# An antibody Fv against the KH domain of GTPase Era

The starting design is an antibody Fv modelled against the type-2 KH domain of GTPase Era from Lactobacillus delbrueckii subsp. bulgaricus.

Target sequence: IREQILRLTDQEVPHSTAVWVDQMNQRINGKLQIDATIFVEKDGQKRIIIGQRGSMIKQIGMRSRKEIENLLGEKVNLKLWVKVRR

Starting design: VH: QVQLQQSGAELMKPGASVKISCKATGYSFDDYYIEWVKQRPGHGLEWIGEIYPGFGITNYNEKFKGKATFTADTSSNTAYMQLSSLTSEDSAVYYCARGNLRDFNPIDYWGQGTSVTVSS VL: DIKMTQSPSSMYASLGERVTITCKASQDIQENLSWFQQKPGKSPKTLIYRADNLQDGVPSRFSGSGSGQDYSLTISSLEYEDMGIYYCLQDSVGPYTFGSGTKLEIK

A model of the two together, with the target as the first chain:
Amino acid sequence: IREQILRLTDQEVPHSTAVWVDQMNQRINGKLQIDATIFVEKDGQKRIIIGQRGSMIKQIGMRSRKEIENLLGEKVNLKLWVKVRR
Amino acid sequence: QVQLQQSGAELMKPGASVKISCKATGYSFDDYYIEWVKQRPGHGLEWIGEIYPGFGITNYNEKFKGKATFTADTSSNTAYMQLSSLTSEDSAVYYCARGNLRDFNPIDYWGQGTSVTVSS
Amino acid sequence: DIKMTQSPSSMYASLGERVTITCKASQDIQENLSWFQQKPGKSPKTLIYRADNLQDGVPSRFSGSGSGQDYSLTISSLEYEDMGIYYCLQDSVGPYTFGSGTKLEIK
Repeated sequence: IREQILRLTDQEVPHSTAVWVDQMNQRINGKLQIDATIFVEKDGQKRIIIGQRGSMIKQIGMRSRKEIENLLGEKVNLKLWVKVRR
Repeated sequence: QVQLQQSGAELMKPGASVKISCKATGYSFDDYYIEWVKQRPGHGLEWIGEIYPGFGITNYNEKFKGKATFTADTSSNTAYMQLSSLTSEDSAVYYCARGNLRDFNPIDYWGQGTSVTVSS
Repeated sequence: DIKMTQSPSSMYASLGERVTITCKASQDIQENLSWFQQKPGKSPKTLIYRADNLQDGVPSRFSGSGSGQDYSLTISSLEYEDMGIYYCLQDSVGPYTFGSGTKLEIK
């Protein structure tokens, strides 16, 4: 799960990210809830990931959710934060 | 709790400009989009565009470019939309709303609306 | 722009009845569809986001389903407070576009 989000994030923002899965196990409306954080080094990287209309993080989230659902065989609700670290 | 409080109703003359405010409380204003939506009777709802206050990123529906201008004041947690060169077509109720990027929810909370009436 | 076609434009239903409202997009919107309820004189209220996620505070009688171009909002047992106009919205491709609305009235 973490590796799927990291791979897709690195594809869009190379050389600068780490991903942590903050929570997993809560179910909302019959879905597995996954909360994860994408860490970047600088505000400029966060601005890029948010992008116009949040398009980059939306793509990362949608593609990651589909890959995680395929891996686990169940529906997933994915929540993503972007935070600046050092 | 999340609340979006909009400025009061406006009665305007053709050709004037109006500025609608949207004060946000109960959340981290810088981290969520503010969406702007127009509602006219018989025309349903139209997305005008949005602003991300933390970075000042704006996105406009092409239909409203030149008509609407978004700004935000992060010190007062208030977003603004200015409508220029008003015509009768601009008479509508205008909403601000919160976009929740983290949940991929384009609009999770709505303001109460601001009625703008352009008289001849 | 993506066109959203809502059906029906209006309907009458009885209390306790199961109600289904549909929304068809002109192209695949990848479940990026929301549902809103607007009661007379009030601002819209978000019911469902990403096709089938229930907004916090919304009664469980509301549910969403669909994929690709075809989406539905279902009220399992209609209550009097559910009267109003229902709108769908796609946020897959900018500009965001709304359906034309479905007016729901109690017989």

Numbering runs sequentially along each chain. Heavy-chain CDR-H2 rests on the target helix carrying K46, R47 and I50. CDR-H3 reaches between the helix around target I57 and the strand at K79 to W81, while the light chain meets target K31, K58, M62 and N77.

All structures and effects on binding here come from computation, not measurement. Each round makes one or two swaps in the running best, which is initially the starting design.

## The CDR3 loops and their surroundings

Light-chain Y96, in CDR-L3, only grazes target R53. What does Y96W do? Predicted binding stays about level, so the starting design stands. The tryptophan finds no consistent partner, which suggests that its larger ring goes unused.

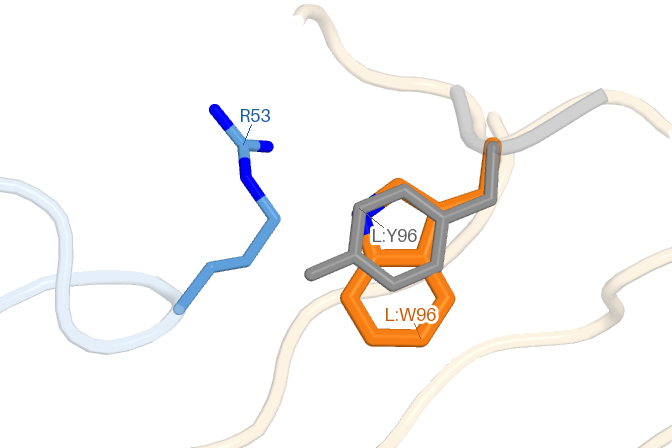
Light-chain Y96W beside target R53, with the old side chain gray, the new one orange and the target blue. In every panel, a dashed line is a polar contact in that particular model; the discussion ignores those that don't recur across predictions.

Heavy-chain R102, in CDR-H3, lies against target W81 and shares a backbone-to-backbone hydrogen bond with L80. How does R102V fare? It is predicted to boost binding and becomes the running best. Valine keeps both contacts and adds one with target K79. Its branched shape probably suits pairing with a strand, and it removes a positive charge beside that lysine.

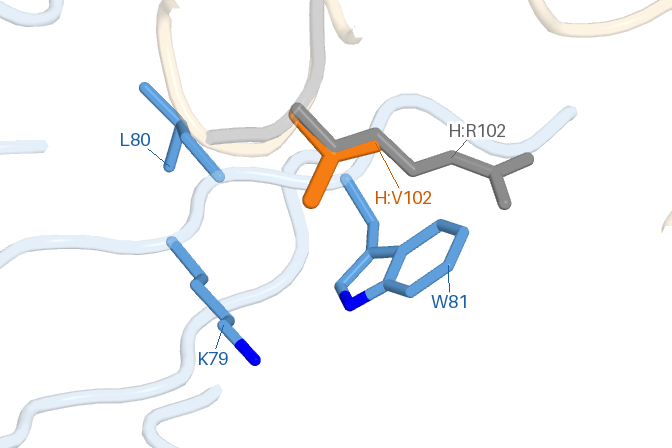
Heavy-chain R102V with target K79, L80 and W81.

Heavy-chain Y32, in CDR-H1, brushes target W81, while heavy-chain F55, in CDR-H2, touches target K46 and R47 and bonds to R47 through its own backbone. What if Y32F and F55L come together? The pair is predicted to boost binding, and both carry forward. F32 settles against W81, and L55 adds target D43 to the earlier contacts. Heavy-chain Y33, L101 and D103 also gain contacts with target I50, K58 and N77, respectively. The loops may seat more snugly, though neither swap can be credited alone.

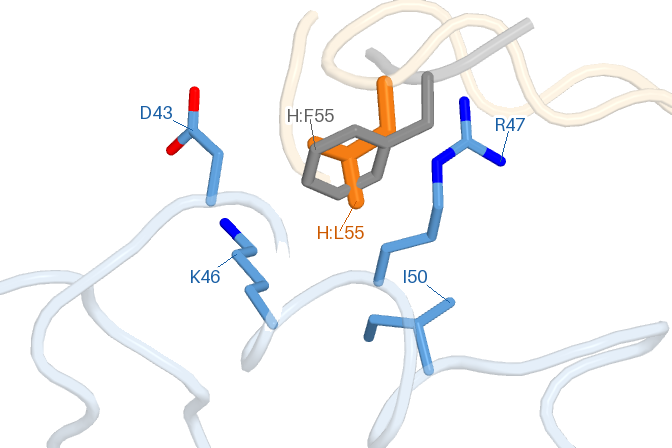
Heavy-chain F55L with target D43, K46, R47 and I50.

Does light-chain D56Q matter, given that this CDR-L2 aspartate has no lasting contact with the target? Modelled binding hardly moves, and the swap is dropped. Glutamine also goes without a partner, as expected outside the main interface.

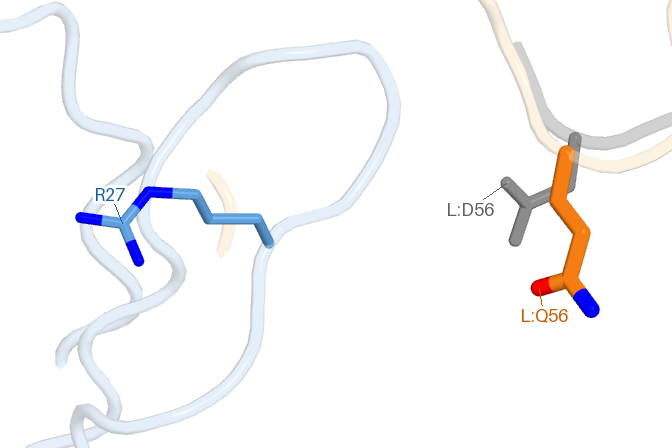
Light-chain D56Q with target R27.

## The CDR1 loops

Heavy-chain Y33 leans on target I50 and hydrogen-bonds to the backbone of G51. What follows from Y33L? The swap is predicted to diminish binding, so tyrosine stays. Leucine merely skims target K58. Although CDR-H2 picks up new contacts, heavy-chain D31, F32 and L55 lose theirs with target K46, W81 and D43. The tyrosine's ring and hydroxyl may help position the surrounding loops.

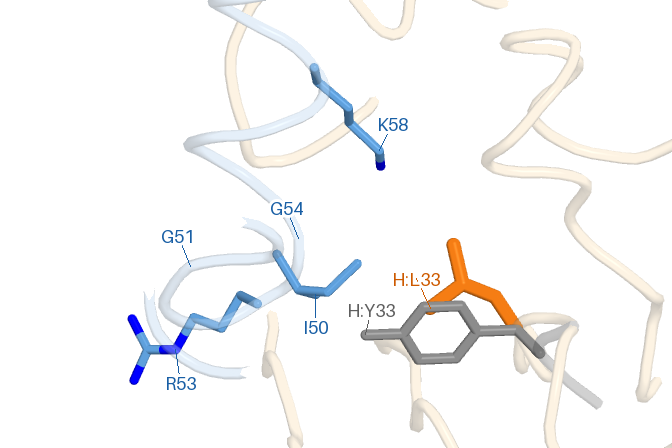
Heavy-chain Y33L with target I50, G51, R53, G54 and K58.

What happens when heavy-chain D31, which forms a salt bridge with target K46, undergoes the swap D31L? Predicted binding diminishes, and the running best is unchanged. Leucine makes only glancing contact with target K46 and W81, while heavy-chain F32 leaves W81 and heavy-chain D103 loses its bond to target N77. A nonpolar side chain seems a poor match beside this lysine.

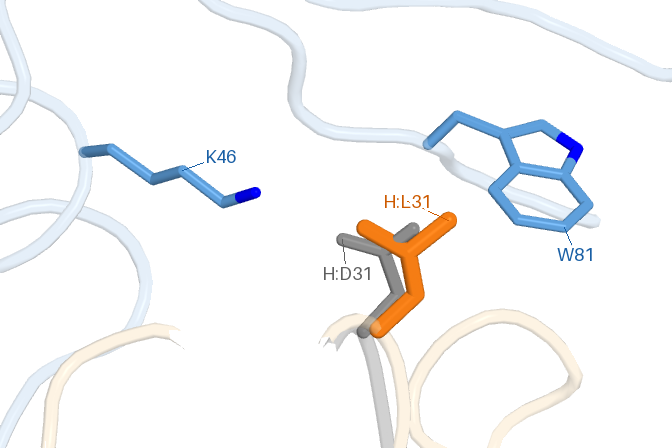
Heavy-chain D31L with target K46 and W81.

Light-chain N32, in CDR-L1, just reaches target M62. How does N32W compare? This swap is predicted to boost binding and joins the running best. Tryptophan lies against target K58, plausibly covering the hydrocarbon stem of the lysine with its broad ring. Elsewhere, heavy-chain Y52 gains a hydrogen bond to target K46, and heavy-chain Y33 gives up its packing against I50.

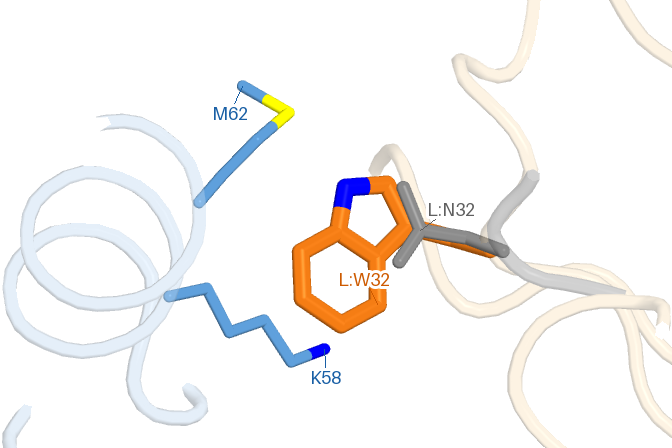
Light-chain N32W with target K58 and M62.

## Along the target's helices and strand

Heavy-chain I57, in CDR-H2, nestles against target R47, I50 and G51. What is the effect of I57T? It is predicted to diminish binding and is set aside. Threonine retains only a faint touch on R47. Heavy-chain Y33 and L55 lose hydrogen bonds and heavy-chain W47 leaves target R53, though heavy-chain D31 gains contact with W81. The smaller, more polar side chain probably fills this patch less well.

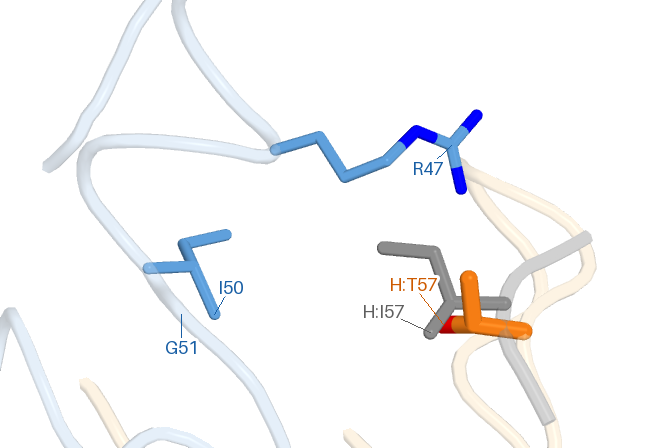
Heavy-chain I57T with target R47, I50 and G51.

Light-chain D91, in CDR-L3, holds target K58 through both a salt bridge and a backbone hydrogen bond. Where does D91L lead? Computed binding diminishes, so aspartate remains. The backbone bond survives, but the salt bridge goes, nearby packing reshuffles, and heavy-chain D103 loses its bond to target N77. The missing negative charge is the likeliest cause.

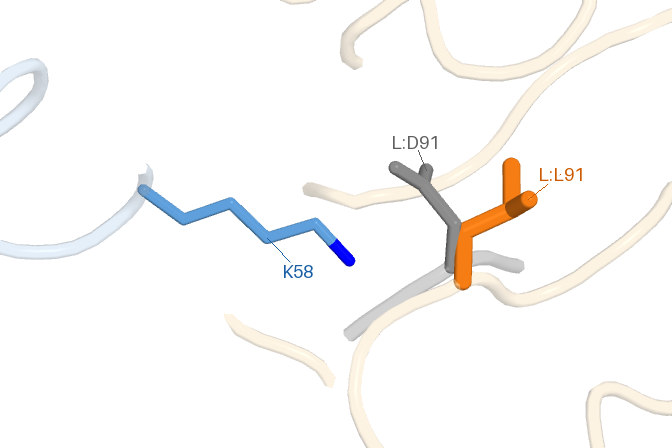
Light-chain D91L with target K58.

Heavy-chain D103, in CDR-H3, hydrogen-bonds to target N77 and rests against K79. What comes of pairing D103L with light-chain D91N, at the salt bridge to target K58? Together they are predicted to diminish binding sharply, and neither is kept. L103 still touches K79 and N91 keeps its backbone bond, but the bond from position 103 to N77 and the salt bridge both disappear. Removing two acids from beside lysines is plausibly costly, although each swap's share is unknown.

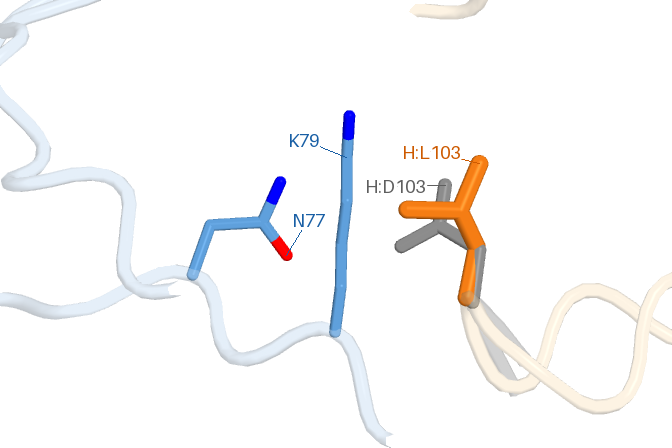
Heavy-chain D103L with target N77 and K79.

Heavy-chain Y52, in CDR-H2, lies across target K46 and I50 and hydrogen-bonds to K46. How does Y52E turn out? The swap is predicted to diminish binding and is discarded. Despite the nearby lysine, glutamate finds no stable partner. Heavy-chain D31, Y33 and W47 also lose contacts, while heavy-chain Y60 gains a backbone bond to target R53. An opposite charge apparently cannot replace the ring's fit.

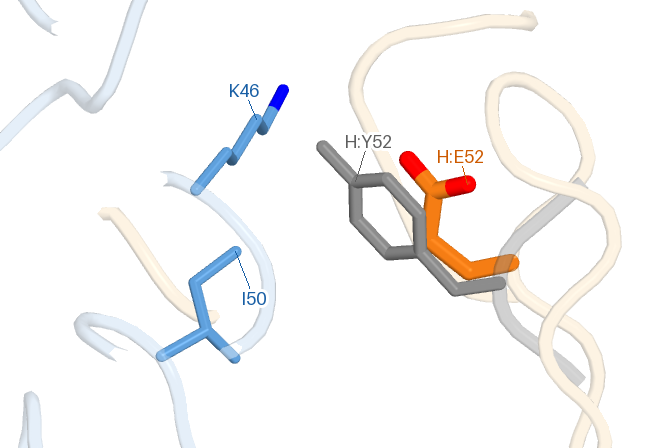
Heavy-chain Y52E with target K46 and I50.

What about heavy-chain D31E, which lengthens the acid paired with target K46? Predicted binding is essentially unchanged, and D31 stays. Glutamate forms the same salt bridge, suggesting that charge matters more here than exact length.

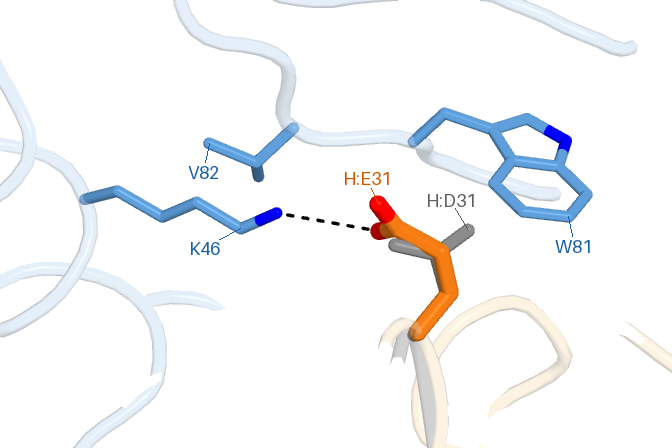
Heavy-chain D31E with target K46, W81 and V82.

Heavy-chain V102 touches target K79 and W81 and pairs with the backbone of L80, while light-chain D56 now grazes target R27. What do V102I and D56P do together? They leave modelled binding about where it was, and neither is adopted. Isoleucine keeps L80 and W81 but not K79, proline has no regular partner, and heavy-chain F32 slips off W81. Either branched side chain seems able to support the backbone pairing.

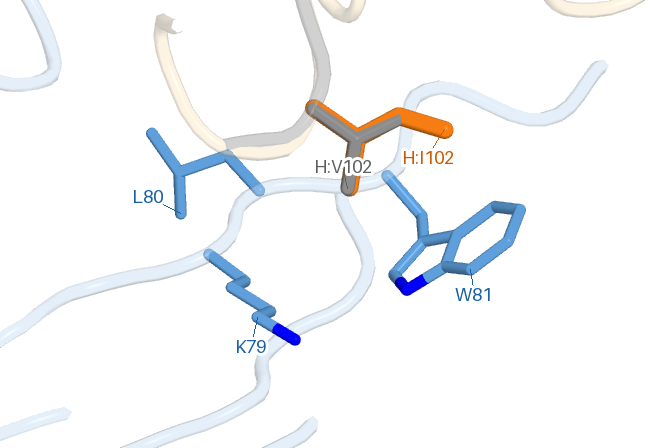
Heavy-chain V102I with target K79, L80 and W81.

## Around target K58

Light-chain W32 rests on target K58. Does W32F change anything? The prediction is for similar binding, so tryptophan stays. Phenylalanine covers the same lysine, suggesting that a smaller ring suffices. Heavy-chain N59 and light-chain Q30 gain hydrogen bonds to the target, perhaps offsetting the loss of heavy-chain D31's salt bridge in this model.

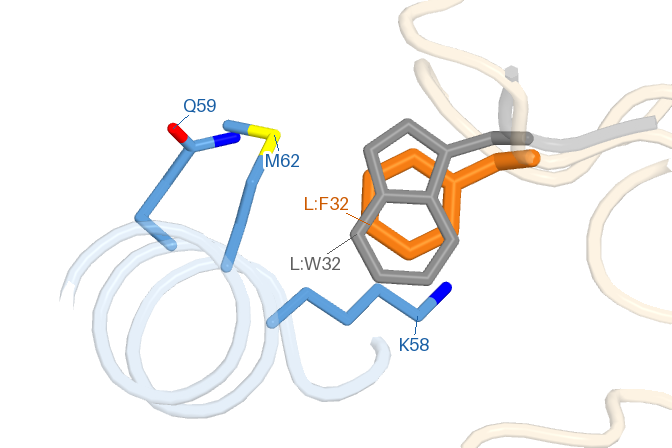
Light-chain W32F with target K58, Q59 and M62.

And light-chain D91Q, which puts an amide in place of the acid bridging to target K58? It is predicted to diminish binding and is not retained. Only the backbone bond to K58 remains, some packing shifts, and target N77 loses its bonds to heavy-chain D103 and light-chain R50. With glutamine faring like leucine, the position appears to need a charge beyond simple polarity.

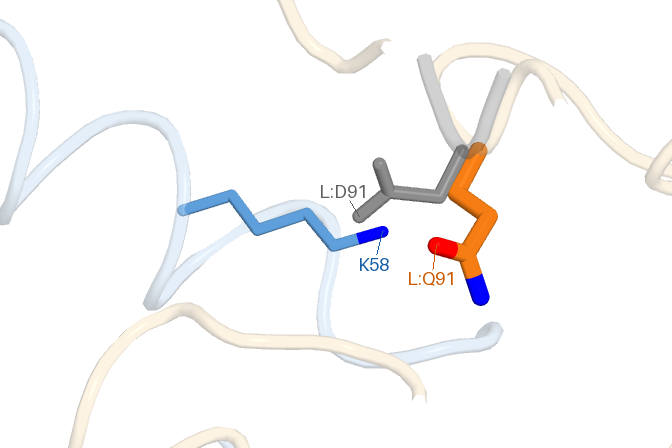
Light-chain D91Q with target K58.

## The CDR2 loops

Heavy-chain Y52 contacts target K46 and I50, and light-chain N53 hydrogen-bonds to target K31. What results from combining Y52D with N53W? The pair is predicted to diminish binding greatly and is rejected. The antibody cannot be placed reliably on the target, so contacts offer no explanation. The earlier Y52E result makes the lost tyrosine a suspect, but N53W may contribute too.

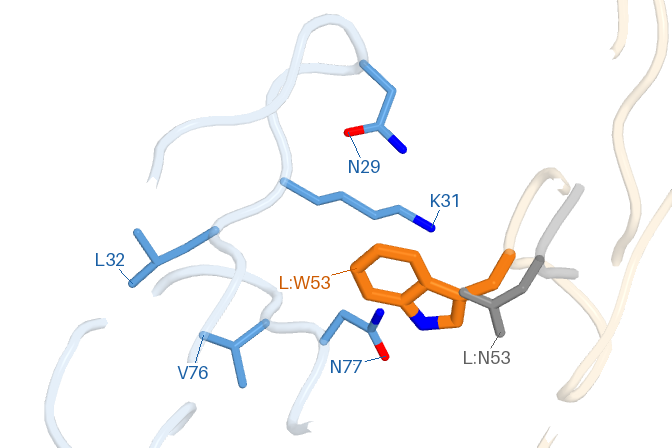
Light-chain N53W with target N29, K31, L32, V76 and N77.

Heavy-chain L55 sits against target D43, K46 and R47, with its backbone bonded to R47. How does the design respond to L55T? Predicted binding diminishes steeply, and leucine stays. Threonine scarcely reaches R47, and heavy-chain D31, F32 and Y33 lose their holds on target K46, W81 and I50. A larger hydrophobic side chain here may steady both CDR-H2 and neighboring CDR-H1.

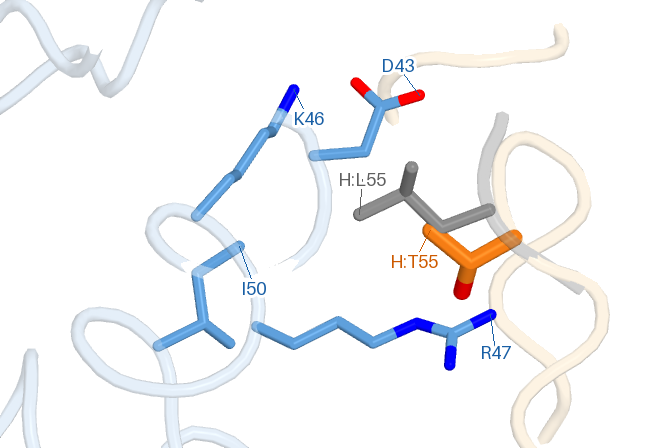
Heavy-chain L55T with target D43, K46, R47 and I50.

## The whole interface

The best design overall carries heavy-chain Y32F, F55L and R102V with light-chain N32W. Together these swaps are predicted to boost binding greatly over the start, and the interface is modelled with confidence.

Final design: VH: QVQLQQSGAELMKPGASVKISCKATGYSFDDFYIEWVKQRPGHGLEWIGEIYPGLGITNYNEKFKGKATFTADTSSNTAYMQLSSLTSEDSAVYYCARGNLVDFNPIDYWGQGTSVTVSS VL: DIKMTQSPSSMYASLGERVTITCKASQDIQEWLSWFQQKPGKSPKTLIYRADNLQDGVPSRFSGSGSGQDYSLTISSLEYEDMGIYYCLQDSVGPYTFGSGTKLEIK

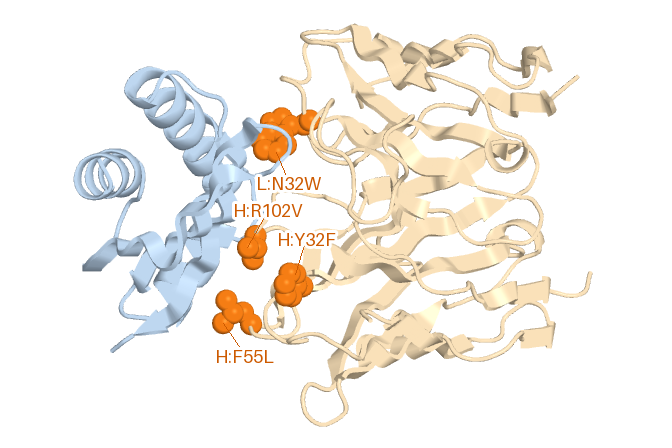
The final complex, with the target pale blue, the binder pale orange and side chains that differ from the start as orange spheres.

Around target K46, R47 and I50, the predictions favor tyrosines at heavy-chain 33 and 52, leucine at 55 and isoleucine at 57. Along the target strand, they favor a branched hydrophobic residue at heavy-chain 102 that preserves the backbone bond to L80. Heavy-chain L101 and F104 cover the area around target I57, though neither is varied.

The target's lysines appear best served by an acid and a ring together. For K46, that means aspartate or glutamate at heavy-chain 31 alongside Y52. For K58, it means aspartate at light-chain 91 with tryptophan or phenylalanine at light-chain 32. Heavy-chain D103 may also be worth keeping, though it is changed only in a pair.

The predictions argue against neutralizing those acids, shrinking the hydrophobic CDR-H2 residues to threonine, or trading a well-seated tyrosine for an acid simply because a lysine is near.